# Exploring a nanobody interface one mutation at a time

The target was an HTH hxlR-type domain-containing protein from Bacteroidota.

Target sequence, possibly a single domain of the protein: MAKDFSKKKLCTDRCPLRIVMDRFGDKWSILIIMALSENGIMRFNELSTCIDGISLKVLSSTLRALEEDGFITRTVYPEVPPRVEYELSSIGHEMVPYIKEISEWAIRNFRTKLL

Starting nanobody, numbered sequentially along the chain: EVQLVESGGGVVQPGGSLRLSCAASGFPVSLNLMYWYRQAAGIERELIASIYSSGITEYVDSVKGRFTISRDNSENTMYLQMNSLRAEDTGLYYCAKLGWIFSAGGLRIDPGGYWGQGTLVTVSS

Predicted complex (target, then binder):
Amino acid sequence: MAKDFSKKKLCTDRCPLRIVMDRFGDKWSILIIMALSENGIMRFNELSTCIDGISLKVLSSTLRALEEDGFITRTVYPEVPPRVEYELSSIGHEMVPYIKEISEWAIRNFRTKLL
Amino acid sequence: EVQLVESGGGVVQPGGSLRLSCAASGFPVSLNLMYWYRQAAGIERELIASIYSSGITEYVDSVKGRFTISRDNSENTMYLQMNSLRAEDTGLYYCAKLGWIFSAGGLRIDPGGYWGQGTLVTVSS
């Protein structure tokens, strides 16, 4: 007998959990948030250097998505050439403890592989 | 700027007690995985105790039951209470904060992240 899939649906198009999973399903988003948390305000080239192996295309698109979703703030200073800086928003800062707790759970349970 | 300063080391007889302190600045101890390490002469540093941001603690077998790691979030300080000290506990004791390495392979742990200068514990008659 087929199971009733309507009782197992946790998310639909407007589910808050889907929005959270879209943001946490991208490792680059997590890495950028943590880099900004540990280092403070950073420029694009500083982030590119800090996150070893990230392509410039991926960094640019990920920063755009994080800004659009409200996790980071992009500030342009009218200098010659213009100075562009990125920093965590208040929502971005609030997310960091959750990322750390998941990471610590992984360290505790998989110590040999991580340490 | 992250800084860690250990204190409370000294000379103590076997069976004695000491309490080490790790005063932290530049980050909240309560939101970070913190460690105590020790180093005897001629030996690599040994992880002996951990306290997770959740408050969960872990110990190596050689100190379990004798050492207790704790923290005081209002003073931003971590402690190591050492009881029933033995000669083999002699060494330089360091506190440490988890470091992070950011790479295409993901967020990685840097066990050589942030360290204090150490505080010397000598257990002798």

All structures and outcomes here were predicted by computer, and none was measured in an experiment.

## Step 1: N32Y

The binder's Asn32, in CDR1, hydrogen-bonded to target Lys100. Mutating it to tyrosine was predicted to leave the binder about as potent at binding as the starting design, which stayed in place. Tyr32 bonded to target Glu38 instead, while Glu38 lost its salt bridge to binder Lys97 and its contact with binder Trp100. Gains and losses may have cancelled.

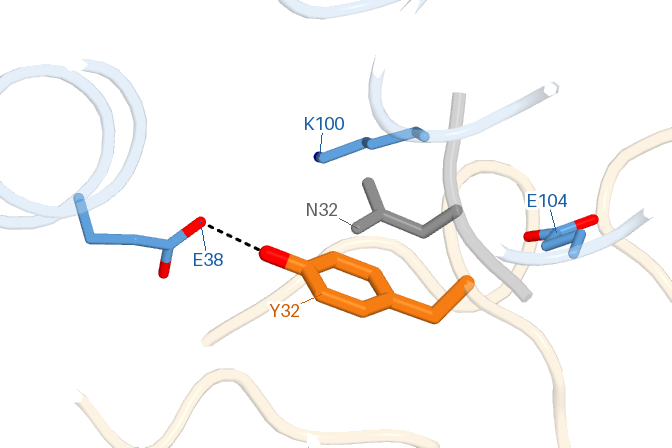
N32Y, with the old side chain in gray, the new one in orange, and target Glu38, Lys100 and Glu104 in blue. Here and below, any dashes link polar atoms that lie close in one sampled model; the description keeps to bonds found in a majority of the models.

## Step 2: S53T

Binder Ser53, in CDR2, hydrogen-bonded to target Glu104 through both backbone and side chain. Predicted binding after S53T was better than that of the starting design, making this the best design so far. Threonine preserved both bonds and also rested against Glu104, so its extra methyl group probably improved the fit without sacrificing the hydroxyl.

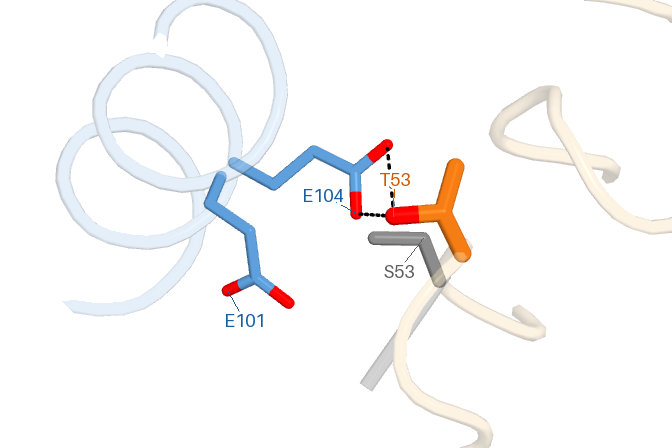
S53T beside target Glu101 and Glu104.

## Step 3: G106V

Binder Gly106, in CDR3, only grazed target Leu31. The G106V variant lost predicted affinity against the best design so far and was dropped. Valine added little contact, and the loop's bonds rearranged: binder Phe102 lost its backbone bond to target Asp52 and its contacts with target Glu38 and Ile51, while binder Gly105 gained a bond to Asp52. Glycine may have allowed a loop shape that valine resisted.

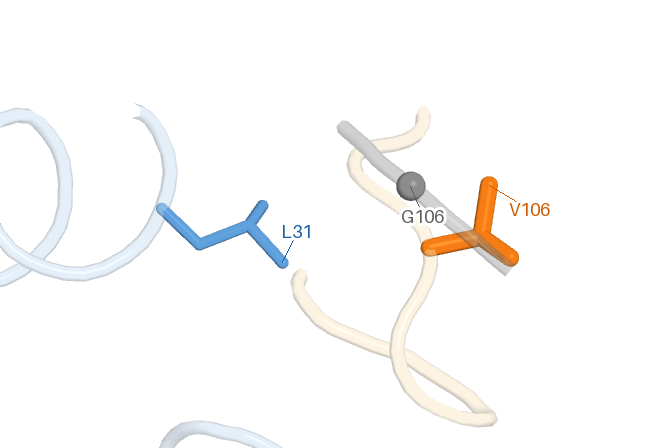
G106V beside target Leu31.

## Step 4: S103Y

The binder's Ser103, in CDR3, lay against target Asp52. On this prediction, S103Y made binding weaker, so serine stayed. Tyrosine left Asp52 and merely brushed target Cys50, and binder Leu31 lost a backbone bond to target Lys100. The large ring apparently found nothing to replace serine's contact.

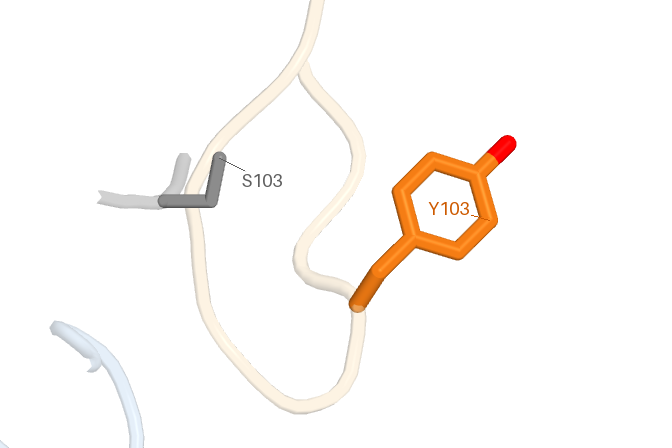
S103Y, with the earlier binder superimposed on the new pose.

## Step 5: E58W

Binder Glu58, in CDR2, touched target Arg108 and formed a salt bridge with target Arg111. For E58W, binding was expected to fall sharply, and the mutation was discarded. The variant could not be placed reliably on the target, so its contacts were unknown. A bulky, uncharged ring may have suited this spot beside two arginines less well than an acid.

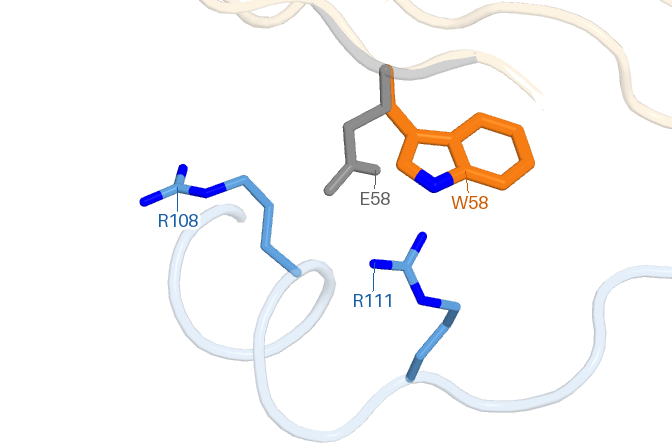
E58W superimposed on the earlier design's pose, with target Arg108 and Arg111.

## Step 6: T53F

Binder Thr53 held target Glu104 through two hydrogen bonds and close packing. T53F was predicted to render the binder far less potent at binding than the best design so far, and threonine stayed. No trustworthy arrangement of the complex emerged. Phenylalanine lacked the hydroxyl and was plausibly too large to sit so near the target helix.

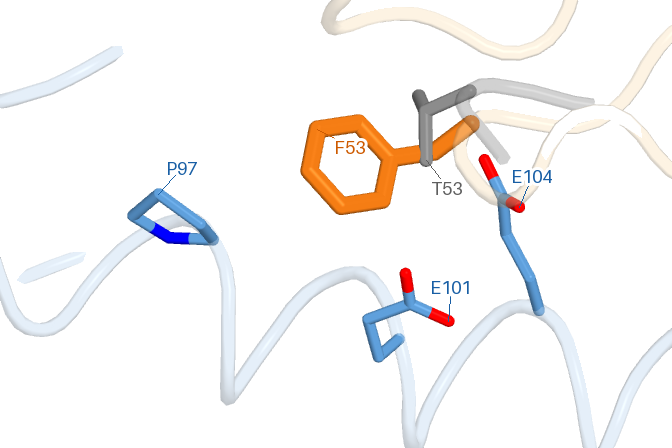
T53F with target Pro97, Glu101 and Glu104.

## Step 7: S103G

This mutation removed the side chain of binder Ser103, the residue resting on target Asp52. Modelled binding after S103G was worse than that of the best design so far, so it was not kept. Glycine scarcely reached Asp52, binder Phe102 lost contact with target Glu38, and binder Ala104 parted from target Trp28 and Gly53. Together with S103Y, this suggested that a small side chain helped seat the loop.

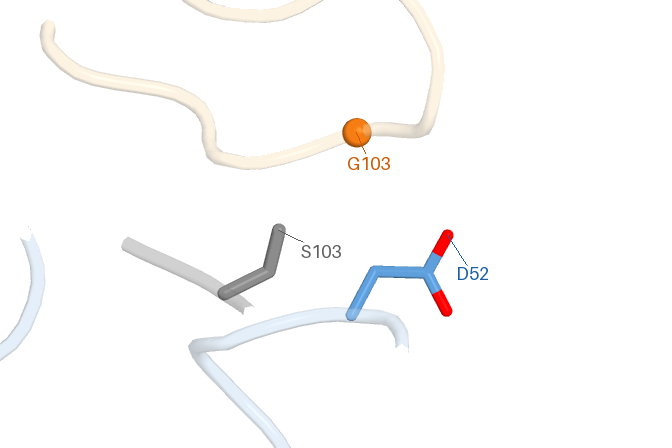
S103G near target Asp52, with the earlier binder superimposed on the new pose.

## Step 8: D110Q

Binder Asp110, in CDR3, made no consistent contact with the target. The D110Q variant gained predicted affinity, and S53T+D110Q became the best design so far. Glutamine made no lasting contact either, and binder Glu58 stopped touching target Arg108. The contacts did not explain the gain, though removing a charge might have altered the loop's preferred shape.

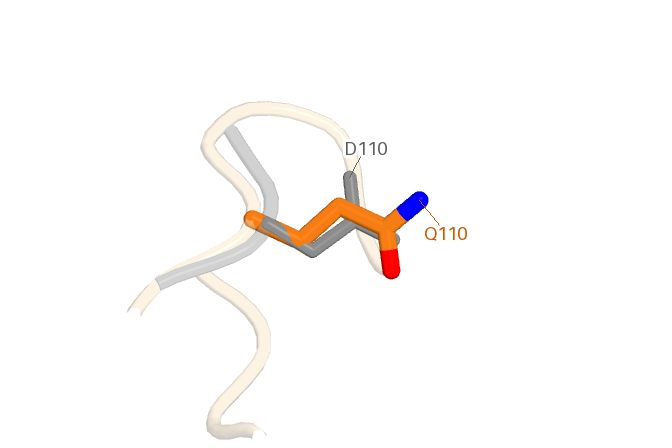
D110Q, with no target residue near enough to show.

## Step 9: N32Y

Binder Asn32, still bonded to target Lys100, was again mutated to tyrosine, now in S53T+D110Q. In the prediction, this made binding weaker, and asparagine stayed. Tyr32 bonded to and leaned on target Glu38, which again lost its salt bridge to binder Lys97. Some packing appeared elsewhere, but binder Ala104 lost its hold on target Lys27 and Trp28, perhaps explaining why a previously neutral mutation now carried a cost.

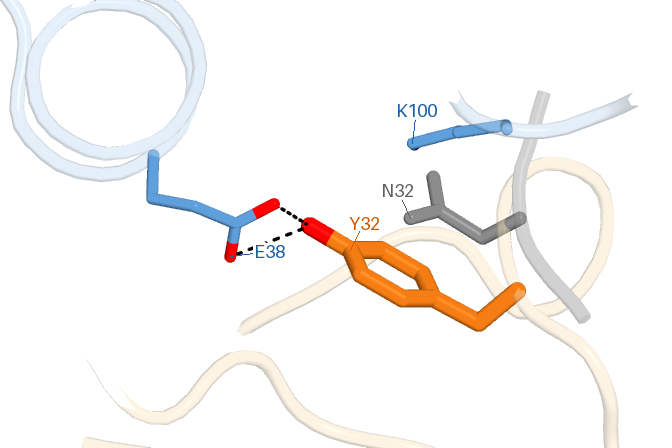
N32Y with target Glu38 and Lys100.

## Step 10: F102N

Binder Phe102, in CDR3, nestled among target Leu31, Met34, Ala35, Glu38, Cys50 and Ile51, and shared a backbone hydrogen bond with target Asp52. For F102N, computed binding fell steeply, and the mutation was rejected. Asparagine made no stable contact, the binder shifted, and its Ser103 and Ala104 lost contacts too. Although binder Ile101 reached target Ala35 and Cys50, a small polar residue probably left this largely hydrophobic patch poorly filled.

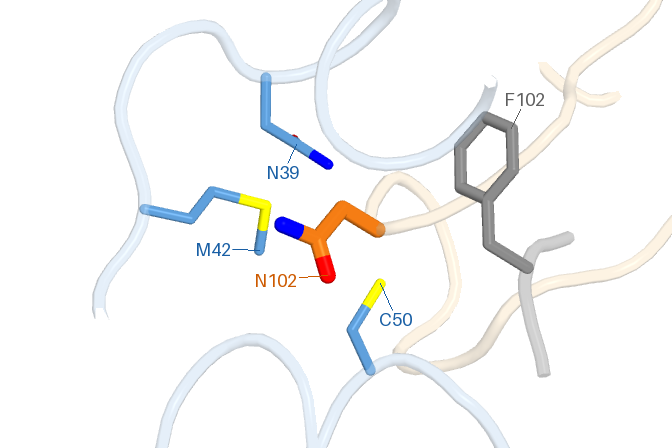
F102N with target Asn39, Met42 and Cys50, the earlier binder superimposed on the new pose.

## Step 11: L107N

Binder Leu107, in CDR3, sat against target Leu31 and Met34. L107N was predicted to make the binder much less potent at binding, so leucine stayed. Asparagine lost both contacts, binder Trp100 separated from target Glu38, and binder Ala104 lost its bond to target Lys27. Because the two side chains were broadly alike in shape, the loss of hydrophobic character was the likely cause.

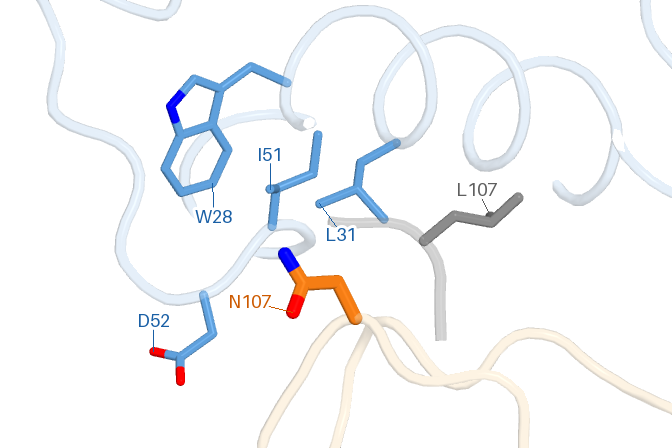
L107N with target Trp28, Leu31, Ile51 and Asp52, the earlier binder superimposed on the new pose.

## Step 12: L98V

Binder Leu98, in CDR3, made only glancing contact with target Ile107. Predicted binding after L98V surpassed that of the best design so far, and S53T+L98V+D110Q was carried forward. Valine had no persistent target contact and the other contacts were unchanged, so the interface offered no explanation. A shorter, beta-branched residue might have supported the base of the loop better.

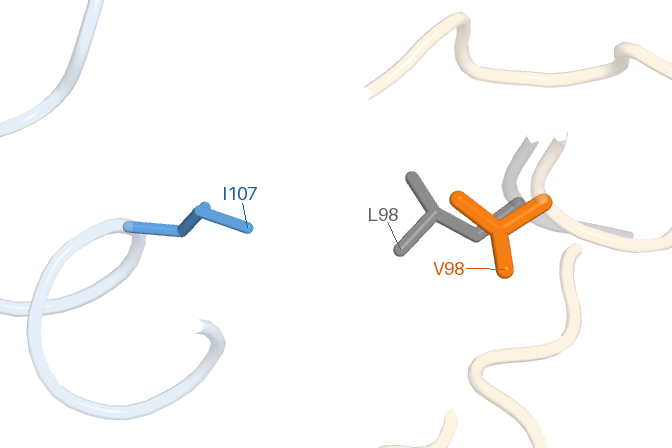
L98V near target Ile107.

## Step 13: F102P

Binder Phe102 still covered the hydrophobic patch around target Met34 and bonded to the backbone of target Asp52. The F102P variant lost a great deal of predicted affinity and was set aside. Proline touched only target Leu31, Ala35 and Ile51, and the Asp52 bond disappeared. Its smaller ring, rigid backbone and missing amide hydrogen probably outweighed the new contacts made by binder Trp100.

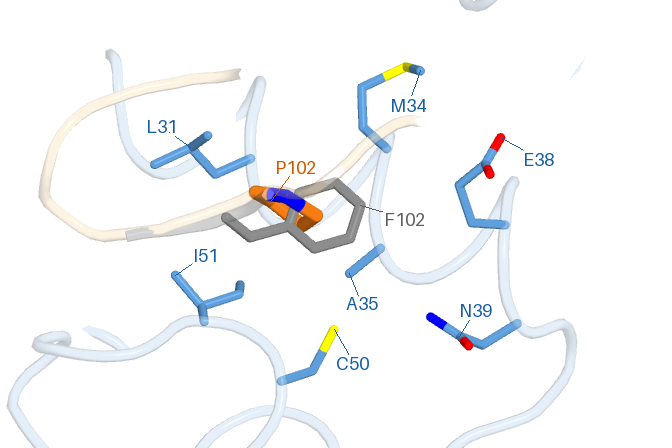
F102P with target Leu31, Met34, Ala35, Glu38, Asn39, Cys50 and Ile51.

## Step 14: A104V

Binder Ala104, in CDR3, lay against target Trp28 and Gly53, with its backbone bonded to target Lys27 and Asp52. On this prediction, A104V made binding far weaker, and alanine stayed. Valine retained both bonds and the Trp28 contact, losing only Gly53. That small change did not account for so large a drop, though two extra methyl groups may have crowded a tight site.

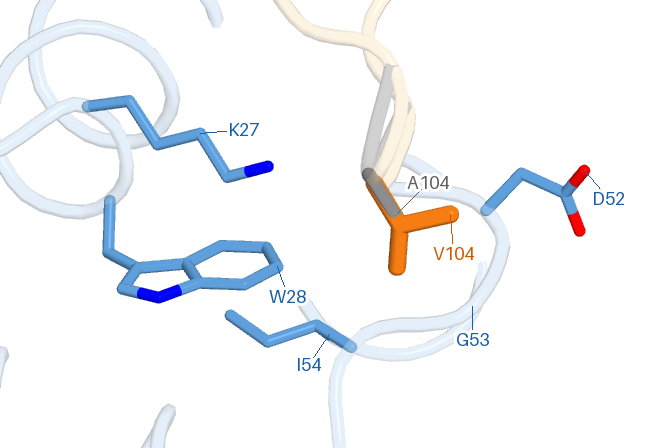
A104V with target Lys27, Trp28, Asp52, Gly53 and Ile54.

## Step 15: T53I

Binder Thr53 bonded to target Glu104 through its backbone and hydroxyl. For T53I, binding was expected to hold roughly level, so threonine was retained. Isoleucine kept the backbone bond and traded the other for packing against target Lys100, Glu101 and Glu104. The hydroxyl therefore seemed replaceable, pointing to size or shape as phenylalanine's problem in step 6.

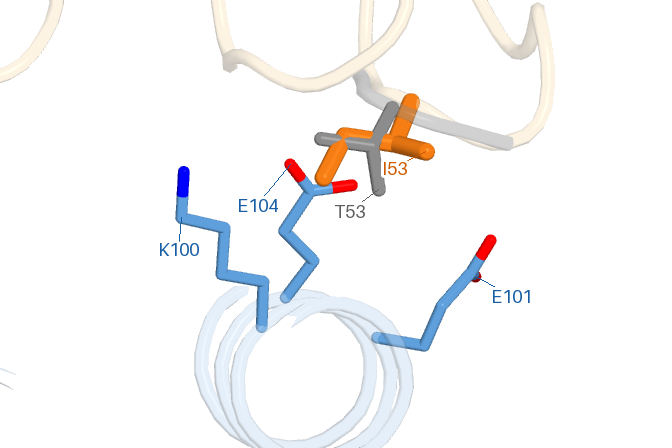
T53I with target Lys100, Glu101 and Glu104.

## Step 16: L31V

The binder's own Leu31, in CDR1, hydrogen-bonded through its backbone to target Lys100. The L31V variant kept about the same predicted affinity and was not adopted. Valine preserved the bond, and binder Thr53 picked up a contact with target Glu101. A backbone interaction presumably depended little on which of these side chains was attached.

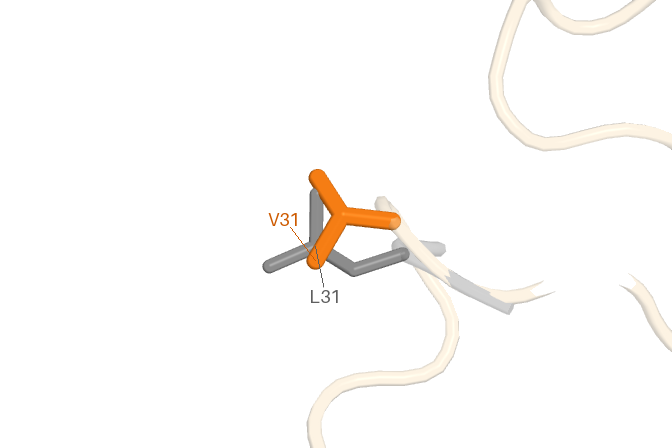
L31V, with no target residue near enough to show.

## What this target wanted from a binder

The best design overall was S53T+L98V+D110Q. It was predicted to bind far better than the starting nanobody, and its interface was modelled with confidence.

Final sequence: EVQLVESGGGVVQPGGSLRLSCAASGFPVSLNLMYWYRQAAGIERELIASIYTSGITEYVDSVKGRFTISRDNSENTMYLQMNSLRAEDTGLYYCAKVGWIFSAGGLRIQPGGYWGQGTLVTVSS

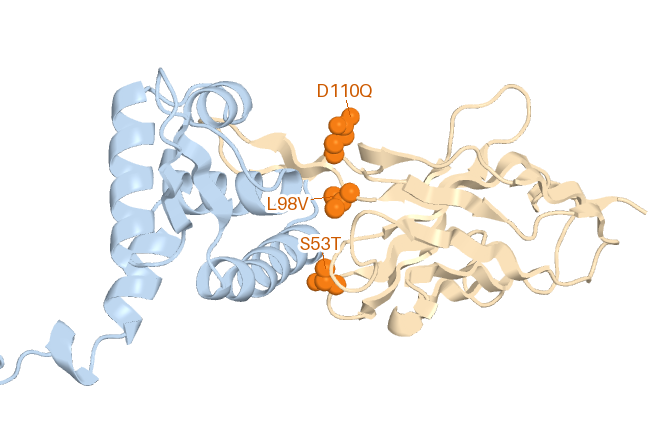
The final complex, with the target in pale blue, the binder in pale orange and the mutated side chains as orange spheres.

The predictions favored hydrophobic CDR3 side chains over the patch around target Leu31 and Met34: a large aromatic residue at binder position 102 and leucine at 107. Between them, they favored the small Ser103, Ala104 and Gly106, which probably let the binder's backbone pair with target Asp52. Binder Lys97 and Trp100 engaged target Glu38, though neither was mutated.

Along the target helix bearing Lys100 and Glu104, the predictions favored a modest, beta-branched residue at binder position 53, either threonine or isoleucine. Binder position 31 accepted leucine or valine, and tyrosine offered no advantage over Asn32. Binder Val98 and Gln110 each improved predicted binding without lasting target contacts, so positions outside the interface mattered too.

The mutations to avoid, on these predictions, were large aromatics at binder positions 53 and 58, asparagine at 102 or 107, proline at 102, glycine at 103, and added bulk at 103, 104 or 106.